The starting design is a 71-residue minibinder with two helices, set against a CBS domain-containing protein from Veillonellaceae (the target sequence may be just one domain of it). The structures and outcomes described here reflect how a structure prediction model sees the interface, and none comes from a lab measurement.

Target: MLIAEAMNKYPATVTKETSINEAAKLLVKYKVAALSVVDEDNKLVGIITEGDLLYKKVRPHAPYYVNVLGASIYYSGIGEYNAQFKKLLAAHVEELMTTEVITCSPKEEVESVVATMLEKHLKSVPVVDEMGTVIGVFSRHDVMELIAKEN

Starting design: SEEERQARIRARMRELFAENADLTAQLDELQVQLDNSSDDDEQAALIFQQNILIHERDDVMEELIILAAMQ

Predicted complex (target, then binder):
Amino acid sequence: MLIAEAMNKYPATVTKETSINEAAKLLVKYKVAALSVVDEDNKLVGIITEGDLLYKKVRPHAPYYVNVLGASIYYSGIGEYNAQFKKLLAAHVEELMTTEVITCSPKEEVESVVATMLEKHLKSVPVVDEMGTVIGVFSRHDVMELIAKEN
Amino acid sequence: SEEERQARIRARMRELFAENADLTAQLDELQVQLDNSSDDDEQAALIFQQNILIHERDDVMEELIILAAMQ
């Protein structure tokens, strides 16, 4: 089975200038873990994930408040955490995106791309043509749908 | 036996499919709340909560894929 047969042909995309707020809204609206970042010619320039929102710049330094007295202490830090998240929502996608993106071709075998996804812990693999244009996406959800069909 | 091993893998995979469906239902419910919200602080909290659930659901999918590869 080729990627062209199993891929989602309607990838969720944003631009570098899209706000984090809009990107976060798109992730939840489409229930996807990643968005392809494209330029004006629909060429791939990056990828942004829900993990980028949760862990790169929003989470406060923290195991300290987790270790205090053997219990989690969530005092005034919740207010500061919300403020940091709201500040991040005003930033642009280019500040969090990954620019060296692992991609695949529509002509590759699904099993080969799945092996790469497992080895490198990839949630989503943009499908690009020979010009670097985004023509689809192959995600863990797509793999799950294939597994479901087999059982 | 190999038969017993495969039965355990299929049973765990069924649990993971059910967990995925439950997480998806929770996301749907939170999306309705987000769509009806006009408060910026509430919207930010709902977006954050949904991204946590998307992360958890994606981990469920990864475990499912690993188990399928073990078949």

The binder's second helix makes most of the contact. Its Ile47 and Phe48 rest against the target's Phe85, its middle passes over the target's Val28, Glu50 and Leu54, and its Asp58 and Glu62 form salt bridges with the target's Arg140. From the first helix, Phe17 meets the target's Met144 and Ile147, and Asp28 pairs with the target's Lys31. Each mutant is built on the current lead, initially this design, and compared with it.

The first mutant combines I47G and F48Y, and the modelled interaction gets much weaker. Ile47 lies against the target's Ala24, Lys25 and Phe85, whereas glycine holds no steady contact. The binder shifts, and Tyr48 meets the target's Val58 instead of Leu54, Tyr81 and Phe85. Losing that nonpolar cover is a plausible cause, though the blame cannot be split between the swaps. Neither is kept.

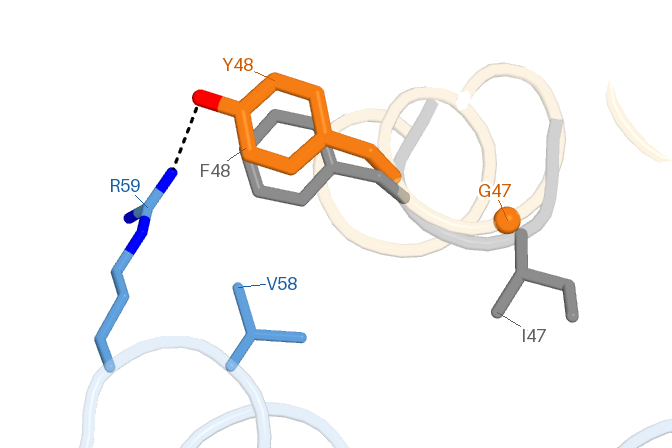
I47G and F48Y near the target's Val58 and Arg59, with the old binder laid onto the new pose, old side chains in gray, new ones in orange and target residues in blue. Only one of the repeated predictions is pictured each time, with dashes for its possible hydrogen bonds; some don't hold up in repeat predictions, and the text doesn't count them.

With L27M and M61L, the modelled interaction gets stronger. Both positions keep their partners: Met27 touches the target's Lys31, and Leu61 sits against the target's Arg140, His141 and Met144. Nearby, the binder's Asp58 gains a backbone hydrogen bond to Arg140, but other contacts come and go, so the gain has no clear explanation. This mutant becomes the current lead.

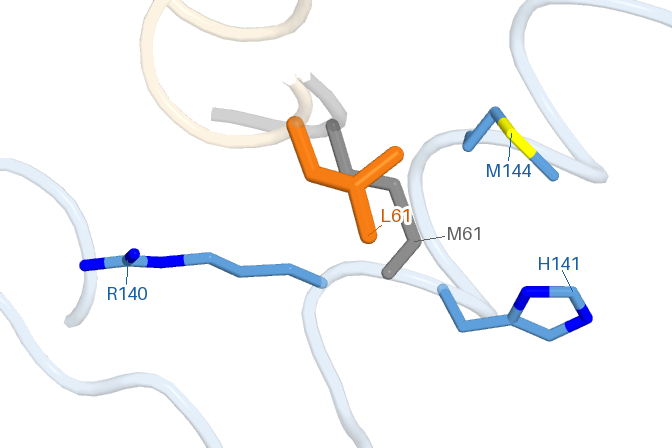
M61L beside the target's Arg140, His141 and Met144.

F48G with D59E leaves the modelled interaction about the same. The phenylalanine ring covers the target's Leu54, Pro63, Tyr81 and Phe85, while glycine offers only a backbone hydrogen bond to Tyr81. Binder position 59 just grazes the target's Arg140 with either acid. The ring therefore seems dispensable, despite how much it touches. The current lead stays.

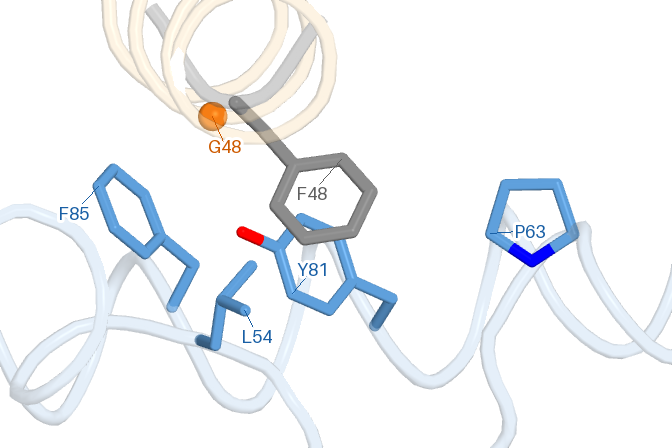
F48G among the target's Leu54, Pro63, Tyr81 and Phe85.

The pairing of F48L and N51L is computed to be favorable. Asn51 touches only the target's Leu54, but Leu51 reaches the target's Leu27, Val28, Glu50, Leu53, Leu54 and Phe85. This pocket is mostly nonpolar, so it probably suits leucine better than an amide that needs hydrogen-bond partners. Leu48 keeps the target's Tyr81 and Phe85 while giving up Leu54 and Pro63. The contacts point toward position 51, although the swaps are tested together, and both pass into the current lead.

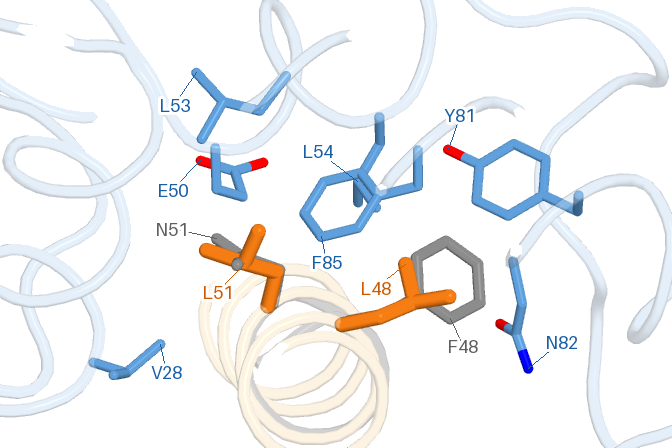
N51L and F48L with the target's Val28, Glu50, Leu53, Leu54, Tyr81 and Phe85.

Next come L34V and L51K, which are computed to be strongly unfavorable. Lys51 does not fill the leucine's pocket and only brushes the target's Ala24, Val28 and Glu50. The binder's Ile47 and Leu48 also lose the target's Phe85. Leu34 has just a faint contact with Val28, which valine drops, so the likelier cause is the cost of placing a charge among nonpolar side chains. The mutant is discarded.

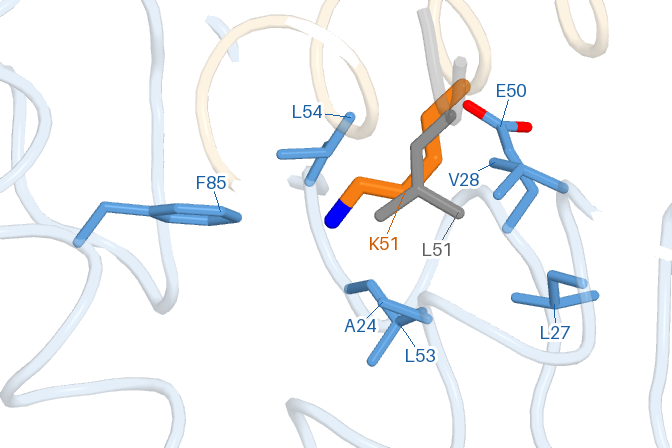
L51K with the target's Ala24, Leu27, Val28, Glu50, Leu53, Leu54 and Phe85.

Under L51W and L64F, the modelled interaction gets weaker. Trp51 keeps the target's Leu27, Leu53 and Phe85 and adds Ala24, but lets go of Val28, Glu50 and Leu54. Phe64 extends from the target's Met144 to Ile147, while the binder's Phe17 loses Ile147. The pocket may be selective for size as well as nonpolar character, though Phe64 could share the cost. Both leucines stay.

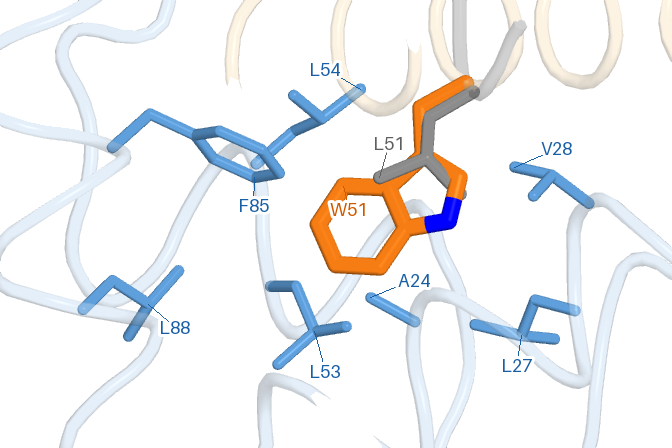
L51W with the target's Ala24, Leu27, Val28, Leu53, Leu54 and Phe85.

Q31L together with I47W is computed to be unfavorable. Leu31 settles against the target's Val28, which the glutamine only skims. Trp47 keeps the target's Ala24 and Lys25 but trades Phe85 for Val28, and the binder's Leu51 loses its own hold on Val28. The two newcomers may be crowding that valine at the expense of a better partner. Neither is carried forward.

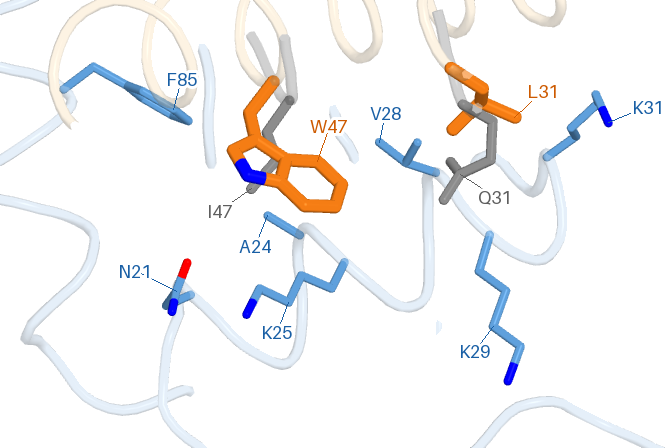
I47W and Q31L around the target's Ala24, Lys25, Val28, Lys29 and Phe85.

Introducing Q43E and L48M makes no real difference to the modelled interaction. Glu43 turns a glancing contact with the target's Lys25 into a salt bridge, and Met48 adds the target's Asn82 to Tyr81 and Phe85. A new salt bridge often yields little, because both charges give up favorable contact with water to form it, and that may apply here. The current lead is retained.

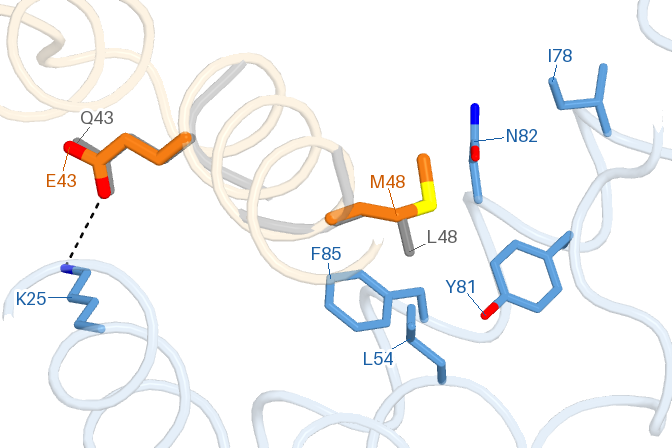
L48M and Q43E near the target's Lys25, Tyr81, Asn82 and Phe85.

M27L and Q50M are computed to be roughly neutral. Binder position 27 touches the target's Lys31 with either side chain, and Met50 lies on the target's Val28 as the glutamine does. Since leucine returns at 27 without evident cost, M61L may have mattered more in the earlier pairing, though neither swap is tested alone. Met27 and Gln50 remain.

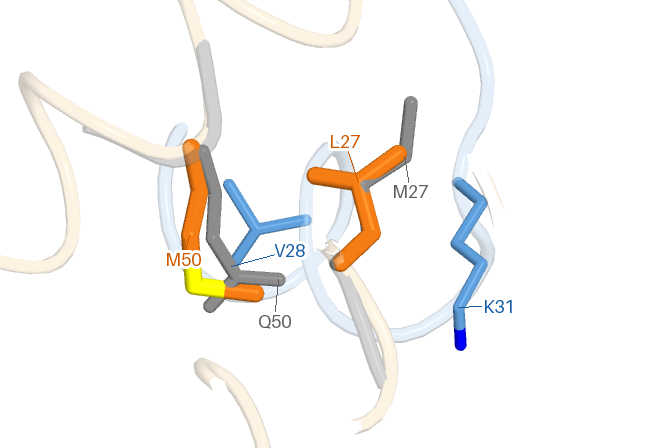
M27L and Q50M beside the target's Val28 and Lys31.

For D28N and A68S, the modelled interaction holds about steady. The salt bridge from Asp28 to the target's Lys31 becomes a hydrogen bond, and the binder's Thr24 loses contact with that lysine. Ser68 touches the target's Ile147 just as alanine does. A negative charge at 28 appears optional, and the current lead stands.

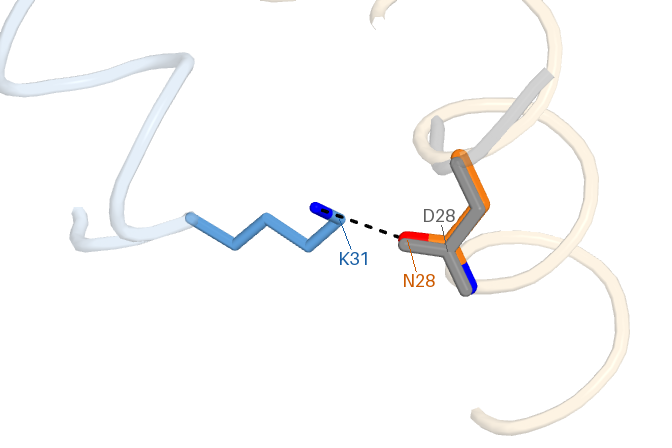
D28N facing the target's Lys31.

The mutant with N20Q and E62Q also comes out about level in modelled interaction. The longer Gln20 makes fuller contact with the target's Met144. Gln62 gives up the glutamate's salt bridge to the target's Arg140 and its hydrogen bond to His121, but hydrogen-bonds to Arg140 instead. The binder's Asp58 still pairs with that arginine, which may soften the loss. The swaps are not adopted.

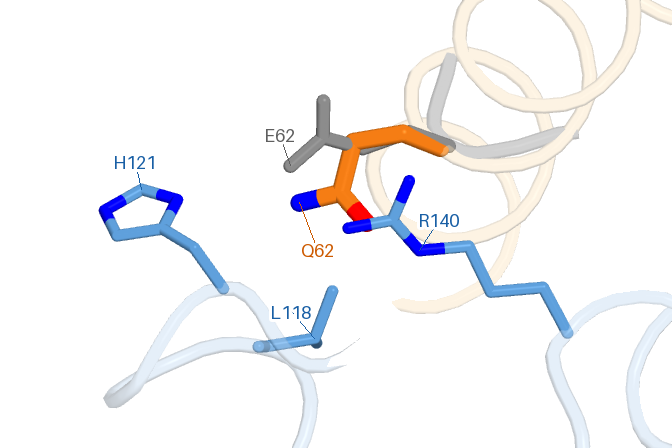
E62Q with the target's Leu118, His121 and Arg140.

D58Y plus I65V is computed to be neither favorable nor unfavorable overall. Tyr58 loses the salt bridge to the target's Arg140 but keeps the backbone hydrogen bond, and it lies against the target's Ala33, Lys123 and Arg140. Val65 retains the isoleucine's partners, the target's Leu118, Arg140 and Val143. The ring's broader contact may make up for the missing charge. The current lead is unchanged.

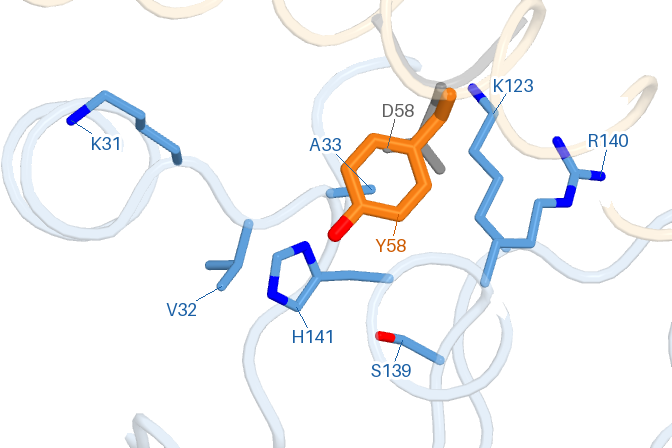
D58Y among the target's Ala33, Lys123, Arg140 and His141.

After E56R and E62A, the modelled interaction is essentially unchanged. Glu56 has no stable partner, whereas Arg56 rests against the target's Tyr65 and hydrogen-bonds to it. Ala62 still touches the target's Arg140, without the salt bridge or the bond to His121. A gain could be masking a loss, but alongside the glutamine result this suggests that Glu62 is replaceable. Neither swap is taken up.

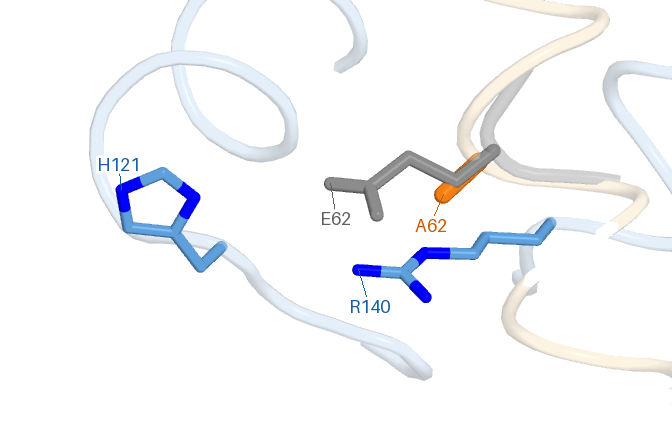
E62A next to the target's His121 and Arg140.

Combining D28Y with E56Q hardly moves the modelled interaction. Tyr28 leans on the target's Lys31 in place of the salt bridge, and the binder's Thr24 again loses that lysine. Gln56 picks up the target's Tyr65. Reaching this tyrosine has brought no net benefit with either arginine or glutamine, and the current lead carries on.

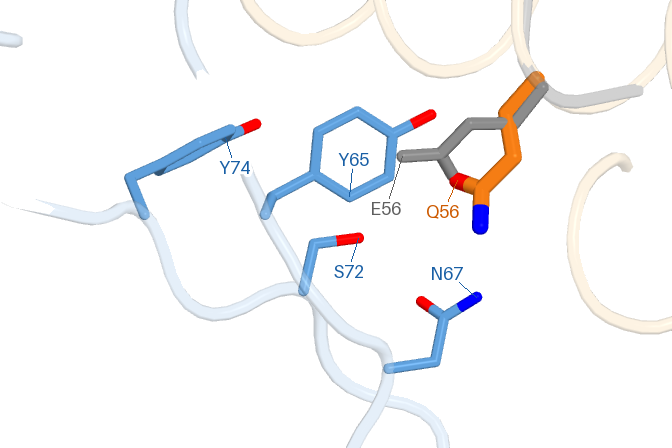
E56Q near the target's Tyr65, Asn67, Ser72 and Tyr74.

D41E and L48F are computed to be about neutral. Glu41 loses the aspartate's salt bridge to the target's Lys86 and only grazes Asn82. The restored Phe48 adds the target's Leu54 and Pro60 to Tyr81 and Phe85. That phenylalanine can return without a net penalty supports Leu51 as the main source of the gain when F48L and N51L came together. Asp41 and Leu48 stay.

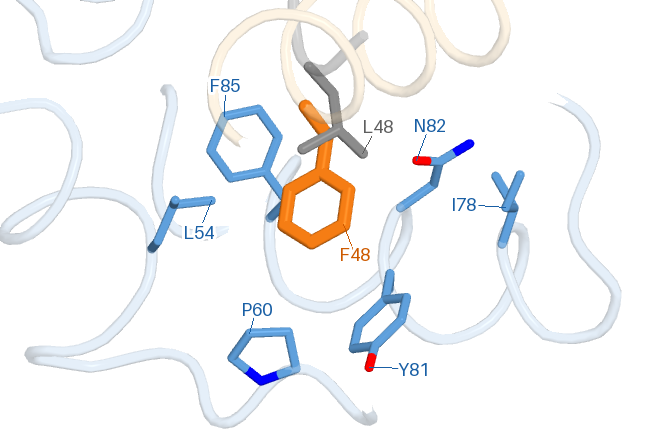
L48F with the target's Leu54, Pro60, Tyr81, Asn82 and Phe85.

With L48I and L64M, the modelled interaction is much as before. Ile48 keeps the target's Tyr81 and Phe85 and adds Asn82, while Met64 touches the target's Met144 as leucine does. These swaps exchange nonpolar side chains of similar size, and both sites seem to accept them. The current lead holds.

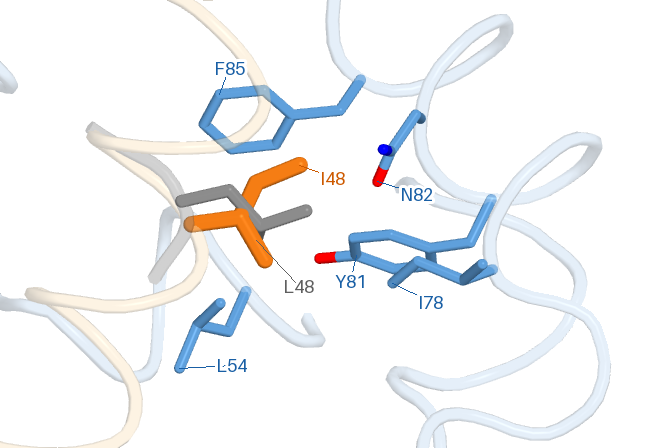
L48I with the target's Tyr81, Asn82 and Phe85.

L48A and L61H leave the modelled interaction about where it is. Even alanine reaches the target's Tyr81 and Phe85, and His61 keeps the leucine's partners, the target's Arg140, His141 and Met144. Elsewhere, the binder's Asp58 loses its backbone hydrogen bond to Arg140, Glu62 its bond to the target's His121, and Leu64 its contact with Met144. The contacts do not explain why this costs so little, but leucine is apparently not the only option at 61. The swaps are set aside.

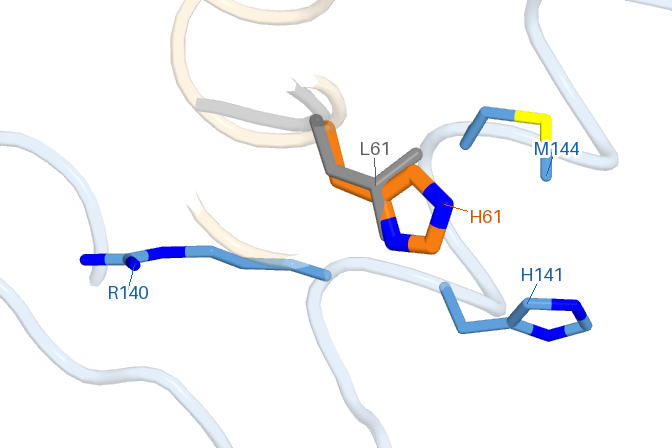
L61H beside the target's Arg140, His141 and Met144.

The best design overall carries L27M, F48L, N51L and M61L. Its modelled interaction is much stronger than that of the starting design, and its interface is predicted with confidence.

Final design: SEEERQARIRARMRELFAENADLTAQMDELQVQLDNSSDDDEQAALILQQLILIHERDDVLEELIILAAMQ

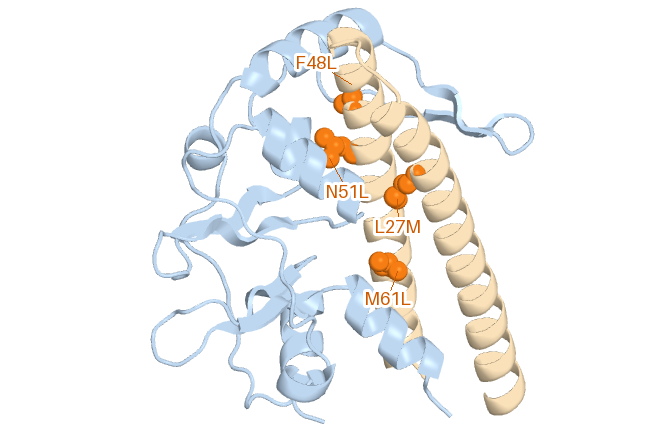
The whole final complex, with the target in pale blue, the binder in pale orange and the side chains that differ from the start as orange spheres.

For this target, the predictions favor above all a medium-sized nonpolar side chain at binder position 51, in the pocket lined by the target's Leu27, Val28, Leu53, Leu54 and Phe85. Leucine does best among the residues tried. They also favor keeping isoleucine at binder position 47, against the target's Ala24, Lys25 and Phe85. Avoid lysine, tryptophan or a return to asparagine at 51, and glycine or tryptophan at 47, bearing in mind that every swap came with a partner.

A second patch, around the target's Arg140, Val143, Met144 and Ile147, is covered by the binder's Phe17, Leu61, Leu64 and Ile65. The predictions support mostly nonpolar side chains there, with some latitude, including valine at 65 and histidine at 61. Binder position 48 accepts residues from glycine to phenylalanine, although the mutant carrying tyrosine fares poorly. The salt bridges from the binder's Asp28, Asp41, Asp58 and Glu62 each appear replaceable, but they are never removed together, so it is prudent to keep an acid near the target's Arg140. Filling the nonpolar pocket snugly is predicted to matter more than adding polar contacts around it.